Mutating an antibody Fv against a TF-B3 domain

The target is a TF-B3 domain-containing protein from Acereae, possibly just one domain of it. Its binding site consists mostly of strands, with a few loop residues, and mixes charged, polar and hydrophobic side chains.

Target sequence: MVPHFKISKFLTYSDITSKIALPIEIVEPMIPIMNGKNFVDLKVVDSRDQKWKLRYYTQPNGNQKVLVFTTGWLQFVRAKRLQVGDEFTFSGHQVRAVDGEWEMQYMIQVTRPGFVTFQGQPIIYLYVDYFLRD

Starting Fv: VH: QVQLVQSGAEVKKPGASVKVSCKASGYTFTDYTIHWVRQAPGQGLEWMGRIIPIIGDTKYAPRLQDRVTMTRDTSTSTVYMELSSLRSEDTAVYYCARFYNLYTDGMDVWGQGTTVTVSS VL: DVVMTQSPLSLPVTLGQPASISCKSSQSLPDDEDWKFVNWFQQRPGQSPRRLIYKISTRASGVPDRFSGSGSGTDFTLKISRVEAEDVGVYYCMQDYQTPYTFGQGTRLEIK

Predicted complex (target, then binder):
């Protein structure tokens, strides 16, 4: 009965310069309780278990609402030196908090093709952290 | 009541592999994460990696990345750590430890340890 | 990688006296209301480690109130207000901010 989800998209120029629009098929039970607000701040964990705060909210787009990360997102983009075409993955699963109640643990990861190819396509994808030099 | 019980001591030769088990009881196995930490004789603690049993996600210490594999069996509430291409420097006590989640809760329950001795 | 450096590595203490163990991280660790990434463990002779302190200053269940943790940025401290015979062992700090999670070298506390 524990719900979990996993979604992916390739980053666009708009995603790395402004805010990331998430795929529309995000499962409704996985959407955070907005409690009457247009947003909630999520604690997410990256591929090195490093922790980030990202604002997750809905905004109008014609007759539909779009789910986006805004505040904190560009800090993540800069820290990881993300590029157009990197593959962003957002996932969530339930965990126990210290008080014994359930909470969602959110994870993000970004991957980039390695140098090995087959028929002109990458066959190995690496976490973007592999390409950092600090 | 919450326990992590590990498999027994192992003696191995260089170049072999070892697989240590860690069986959880007294709590819902898939609600928490399991970490592995080792301690060479007379030395400090070294984090080896962790697994999230509900989704099977793993992360390994870079020094061990190419030699360590962690798996789980949810039907038996057991995590396994396999270390290949053993060297004498891998002689250590290997611990599994439970973590509430990835945010900040630390390792609240530890297994009893499994001694792995690598000698020629 | 974040390196955790403990001092002292050996700490002889007279029974009933205070003890203080320092842990310094190689980079500043985030610290806010929700996120604190320093933990302390005790390992008694012949035993598995046990958690003493998590989130810098929160005592684990069953840990006596003579143990306390503090610090921020790069500097963290474990204090024992009155050392008892059962406190003999090795104490480790650990960061869980990012992988690989890393421990300090350990501080051996002994009764002199």
């Amino acid at each position: 009965m524990v719900p979990h989800f996993k979604i992916s998209k390739f980053l666009t120029y708009s995603d790395i310069t402004s805010k990331i629009a998430l795929p529309i098929e995000i499962v409704e039970p996985m959407i955070p309780i907005m409690n009457g607000k247009n947003f909630v701040d999520l604690k997410v964990v990256d591929s090195r278990d490093q922790k980030w705060k990202l604002r997750y909210y809905t905004q109008p787009n014609g007759n539909q609402k779009v789910l986006v990360f805004t505040t904190g997102w560009l800090q993540f983009v800069r820290a990881k030196r993300l590029q157009v075409g990197d593959e962003f993955t957002f996932s969530g699963h339930q965990v126990r908090a210290v008080d014994g109640e359930w909470e969602m643990q959110y994870m993000i990861q970004v991957t980039r093709p390695g140098f090995v190819t087959f028929q002109g396509q990458p066959i190995i994808y690496l976490y973007v952290d592999y390409f950092l030099r600090d | 009541q919450v326990q992590l019980v590990q498999s027994g001591a192992e003696v191995k030769k260089p170049g072999a592999s070892v697989k240590v088990s860690c069986k959880a009881s007294g709590y819902t196995f898939t609600d928490y994460t399991i970490h592995w930490v080792r301690q060479a004789p007379g030395q400090g603690l070294e984090w080896m990696g962790r697994i999230i049993p509900i989704i099977g996600d793993t992360k390994y210490a870079p020094r061990l990345q190419d030699r360590v594999t962690m798996t789980r069996d949810t039907s038996t509430s057991t995590v396994y750590m396999e270390l290949s291409s053993l060297r004498s420097e891998d002689t250590a006590v290997y611990y599994c430890a439970r973590f509430y989640n990835l945010y900040t809760d630390g390792m609240d329950v530890w297994g009893q340890g499994t001694t792995v001795t690598v000698s020629s | 990688d974040v390196v955790m450096t403990q001092s002292p590595l050996s700490l002889p203490v007279t029974l009933g006296q205070p003890a203080s163990i320092s842990c310094k991280s190689s980079q500043s660790l985030p610290d806010d209301e929700d996120w604190k990434f320093v933990n302390w463990f005790q390992q008694r002779p012949g035993q598995s480690p046990r958690r003493l302190i998590y989130k810098i200053s929160t005592r684990a269940s069953g840990v006596p109130d003579r143990f306390s943790g503090s610090g921020s940025g790069t500097d963290f401290t474990l204090k024992i207000s009155r050392v008892e015979a059962e406190d003999v062992g090795v104490y480790y700090c650990m960061q869980d901010y990012q992988t690989p999670y890393t421990f300090g070298q350990g501080t051996r506390l002994e009764i002199k």

Binder residues are marked HC (heavy chain) or LC (light chain), and numbering is sequential along each chain. Each step mutates the incumbent, the best design so far. Structures and outcomes alike are computed, with no assay behind any verdict.

Step 1. Are HC I54G and HC D105Y together likely to make the binder stickier toward the target?

Prediction: Yes, likely stickier, and the variant becomes the incumbent. HC Ile54 rests against target Val2 and His93, contacts that glycine gives up. HC Asp105 only grazes target Val98, whereas tyrosine packs against it, plausibly because a ring suits valine better than a charge does. Elsewhere, HC Asn101 gains a hydrogen bond to target Glu103, and HC Tyr103 to the backbone of target Met104. Neither mutation can be credited alone.

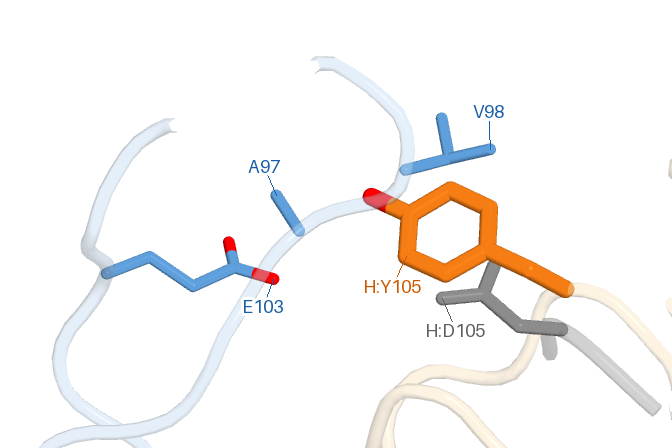
HC D105Y near target Ala97, Val98 and Glu103, with the old side chain gray, the new one orange and target residues blue. In every panel, a dashed line is a polar contact in that particular model; the text counts only contacts that most of the models share.

Step 2. Would one anticipate the variant with HC Y100L, N101L and Y105F to bind less well than the incumbent?

Prediction: No; one would anticipate better binding, and all three mutations carry forward. HC Tyr100 lies along target Arg96, Ala97 and Val98, while its replacement finds no lasting partner. HC Asn101 contacts target Val95, Arg96 and Glu103; leucine instead sits against target Val45 and Asp49, its backbone hydrogen bonding to target Lys51. HC Phe105 stays on target Val98. The new hydrophobic packing may outweigh the losses, though no mutation is isolated.

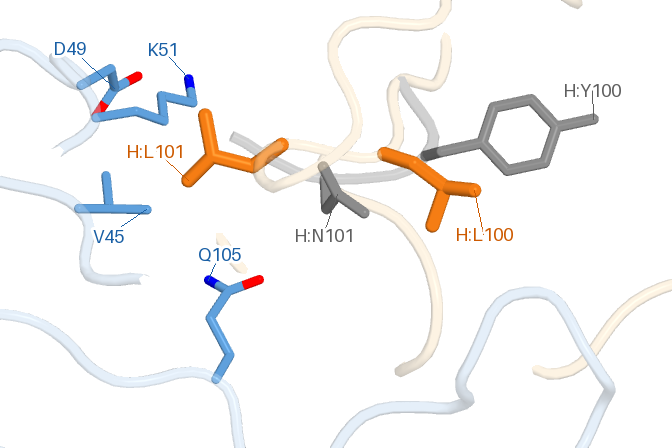
HC N101L and Y100L, with the old binder overlaid on the new pose, near target Val45, Asp49, Lys51 and Gln105.

Step 3. Weaker or stronger: the binder with LC W35E?

Prediction: Much weaker, so the incumbent stays. LC Trp35 spreads across target Lys43, Lys51, Trp52 and Lys53. Glutamate offers only a salt bridge to Lys43, while LC Asp32 and LC Asp34 lose bridges to target Lys53 and Lys43, respectively. Lysines have long hydrocarbon stems, and this patch apparently prefers a broad ring over them to another acid.

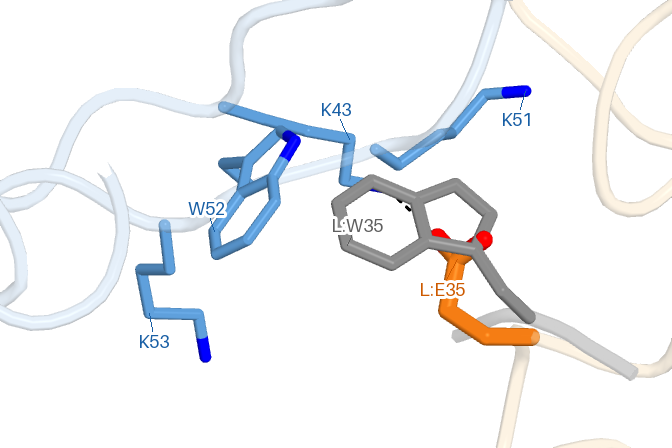
LC W35E beside target Lys43, Lys51, Trp52 and Lys53.

Step 4. Is the LC Y97G variant worth pursuing for binding?

Prediction: No, it is expected to bind far worse and is dropped. LC Tyr97 both leans on target Gln50 and hydrogen bonds to it. Glycine removes that side chain and may loosen the loop. The variant cannot be placed reliably on the target, so this explanation rests on the old contacts.

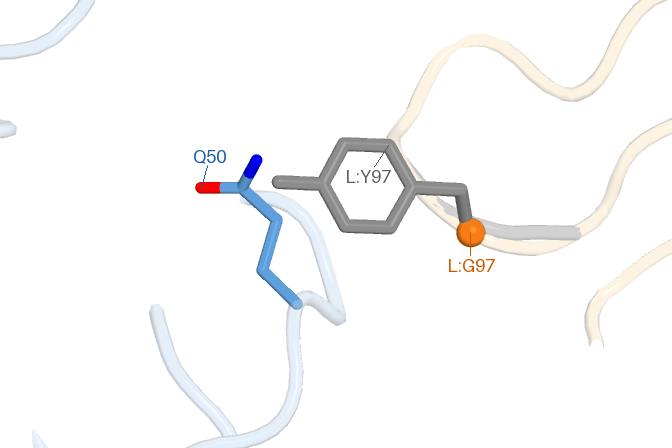
LC Y97G, overlaid on the incumbent's pose, beside target Gln50.

Step 5. True or false: relative to the incumbent, HC R50Y, HC D57A and LC Q98L would favor binding.

Prediction: False; they would strongly disfavor it, and none is kept. HC Arg50 forms a salt bridge with target Asp49, and HC Asp57 just brushes target Met107. LC Gln98 lies against target Arg48 and Gln50, hydrogen bonding to the latter. The new arrangement is uncertain, but tyrosine lacks the charge and leucine the amide, so either loss could contribute.

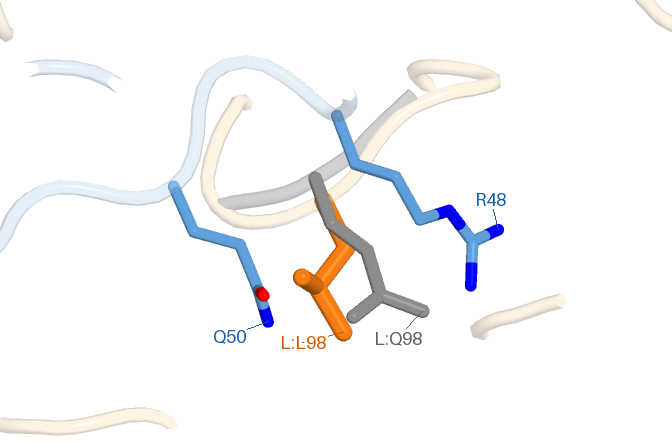
LC Q98L, overlaid on the incumbent's pose, near target Arg48 and Gln50.

Step 6. Is LC D34N likely to make the binder stickier toward the target?

Prediction: No, likely less sticky, so aspartate stays. LC Asp34 forms salt bridges with target Lys43 and Lys53, whereas asparagine hardly reaches either. Because the two side chains are nearly the same size, the negative charge is probably what matters.

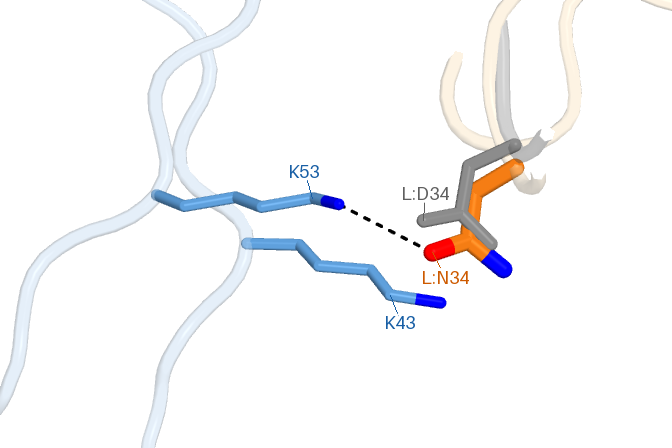
LC D34N beside target Lys43 and Lys53.

Step 7. Would one anticipate the variant with HC G54K, F99Y and F105D to bind less well than the incumbent?

Prediction: No, comparable binding is anticipated, and the incumbent remains. Where glycine only skims target Val2, HC Lys54 meets target Val2 and His93 and hydrogen bonds to the backbone of target Gln94. HC Asp105 loses the ring's contact with target Val98, and neither residue at HC 99 engages the target steadily. Gain and loss may cancel, or both may be small.

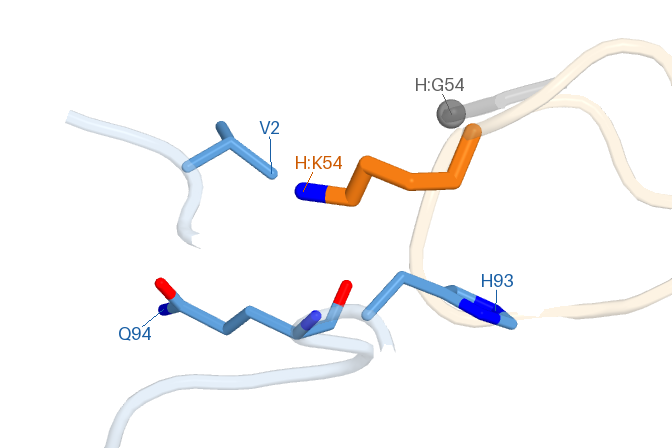
HC G54K near target Val2, His93 and Gln94.

Step 8. Weaker or stronger: the binder with HC Y103H and LC Y97K?

Prediction: Much weaker, and both are discarded. HC Tyr103 touches target Val98 and hydrogen bonds to target Glu103, while LC Tyr97 holds target Gln50. No dependable structure shows what the replacements do. Histidine may fall short of Glu103, and lysine brings positive charge near target Lys51. Given step 4, losing LC Tyr97 might be enough.

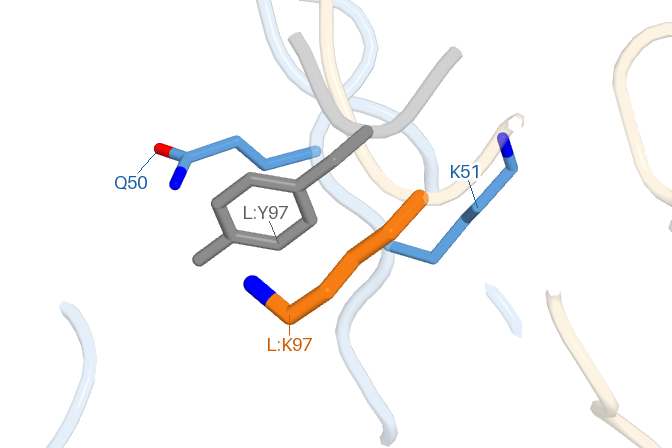
LC Y97K near target Gln50 and Lys51.

Step 9. Is the HC L100R variant worth pursuing for binding?

Prediction: Yes, it is modelled to bind better and becomes the incumbent. HC Leu100 has no consistent contact with the target. Arginine forms a salt bridge with target Glu103 and a hydrogen bond to the backbone of target Arg96. This lone mutation earns the credit, probably because its long, positively charged side chain reaches polar partners that leucine cannot use.

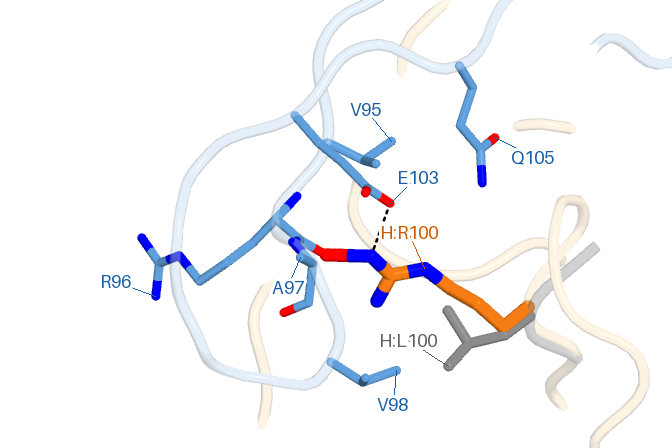
HC L100R among target Val95, Arg96, Ala97, Val98, Glu103 and Gln105.

Step 10. True or false: relative to the incumbent, HC L101Y and LC Y97H would favor binding.

Prediction: False; they would disfavor it, and neither is retained. HC Tyr101 preserves most of leucine's contacts and adds a hydrogen bond to target Gln105, but leaves target Val45. LC His97 loses tyrosine's hydrogen bond to target Gln50 and merely grazes that region. The salt bridge from HC Arg100 to target Glu103 also disappears, as does the packing of HC Leu102 against target Lys43. Either mutation could be responsible.

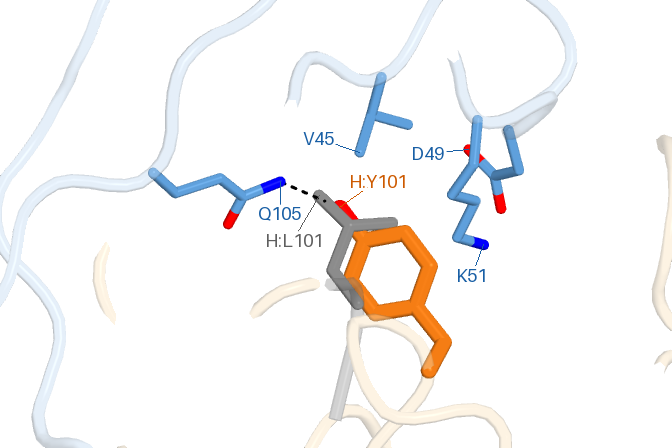
HC L101Y near target Val45, Asp49, Lys51 and Gln105.

Step 11. Are HC T28D, G54Y and L101S likely to make the binder stickier toward the target?

Prediction: No, likely far less sticky, so the incumbent holds. HC Thr28 has no regular target partner, HC Gly54 now shares a backbone hydrogen bond with target Val2, and HC Leu101 nestles against target Val45, Asp49 and Gln105. The variant's placement is unresolved. Serine is probably too small and polar to replace leucine, and tyrosine might disturb the backbone pairing.

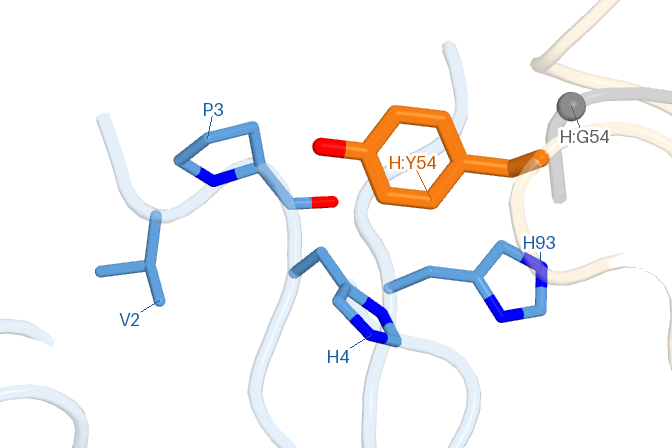
HC G54Y near target Val2, Pro3, His4 and His93.

Step 12. Would one anticipate the variant with HC G54F and LC Q98F to bind less well than the incumbent?

Prediction: Yes, much weaker binding is anticipated, and the pair is set aside. A ring at HC 54 could crowd glycine's close approach to target Val2, while one at LC 98 cannot reproduce glutamine's hydrogen bond to target Gln50. Without a trustworthy pose or separate variants, both explanations remain tentative.

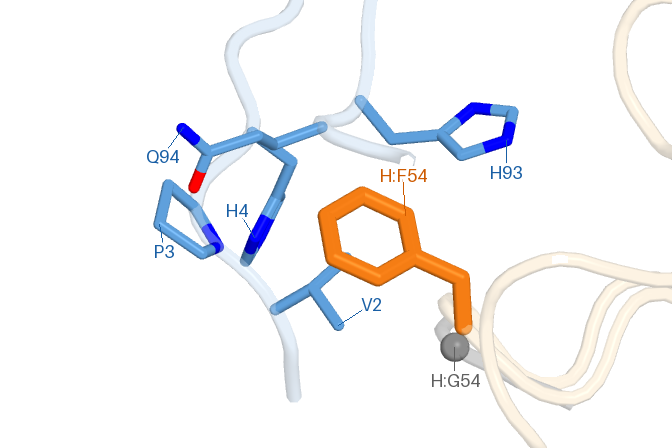
HC G54F, overlaid on the incumbent's pose, near target Val2, Pro3, His4, His93 and Gln94.

Step 13. Weaker or stronger: the binder with HC K59R?

Prediction: Neither, so lysine stays. Both side chains lie against target Ser47 and Tyr127. Lysine hydrogen bonds to Tyr127 and arginine to the backbone of Ser47, apparently an even trade between long, basic residues.

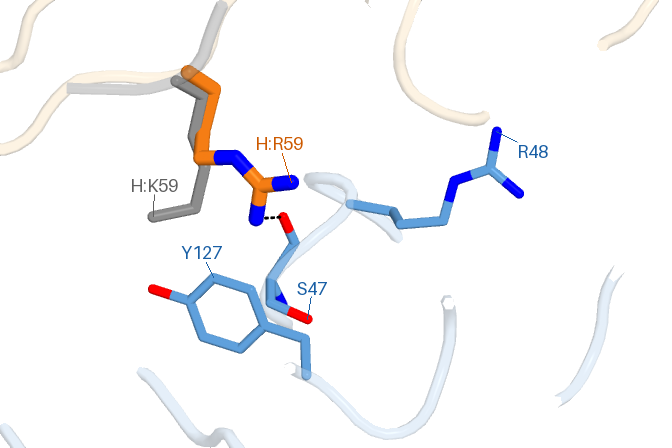
HC K59R near target Ser47, Arg48 and Tyr127.

Step 14. Is the variant with HC Y103M and LC T99H worth pursuing for binding?

Prediction: No, its computed binding is far worse, and it is rejected. Methionine lacks the hydroxyl suited to HC Tyr103's hydrogen bond with target Glu103. LC Thr99 fits against target Arg48 and Asp49, with backbone hydrogen bonds to Arg48 that bulkier histidine might disrupt. The new contacts are too uncertain to settle the cause.

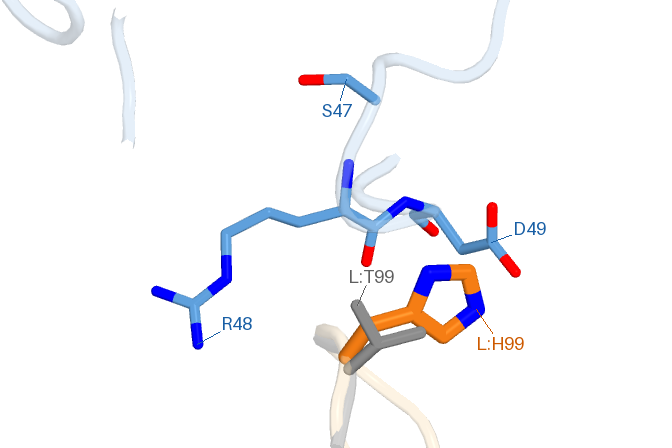
LC T99H, overlaid on the incumbent's pose, near target Ser47, Arg48 and Asp49.

The best design is the one from step 9, predicted to bind far better than the start. Its net mutations are HC I54G, Y100R, N101L and D105F, with the LC unchanged.

Final Fv: VH: QVQLVQSGAEVKKPGASVKVSCKASGYTFTDYTIHWVRQAPGQGLEWMGRIIPGIGDTKYAPRLQDRVTMTRDTSTSTVYMELSSLRSEDTAVYYCARFRLLYTFGMDVWGQGTTVTVSS VL: DVVMTQSPLSLPVTLGQPASISCKSSQSLPDDEDWKFVNWFQQRPGQSPRRLIYKISTRASGVPDRFSGSGSGTDFTLKISRVEAEDVGVYYCMQDYQTPYTFGQGTRLEIK

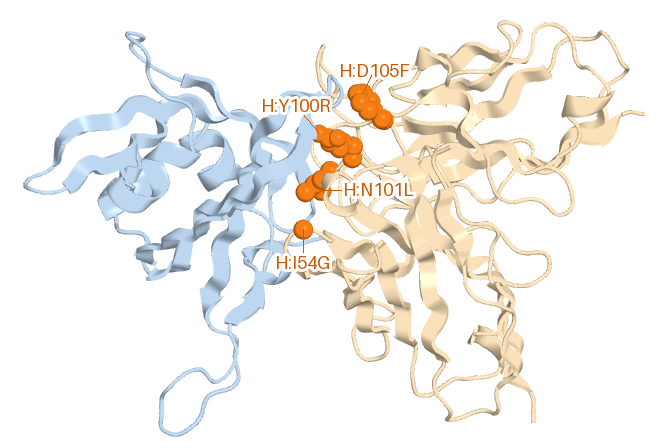
The final complex, with the target pale blue, the binder pale orange and side chains that differ from the start as orange spheres.

The predictions favor a broad aromatic at LC 35 and an acid at LC 34 against the target's lysine patch, tyrosine at LC 97 on target Gln50, and arginine at HC 100 reaching target Glu103. Single mutations support each of these choices.

Less directly, combined mutations point to leucine at HC 101 on target Val45, arginine at HC 50 opposite target Asp49, and the hydrogen bonding of HC Tyr103, LC Gln98 and LC Thr99. HC 59 accepts lysine or arginine, and HC 105 may also have latitude. The predictions argue against trading LC Trp35's ring for an acid, neutralizing LC Asp34, or disturbing LC 97 to 99. Aromatics at HC 54 are suspect too, although they appear only alongside other potentially costly mutations.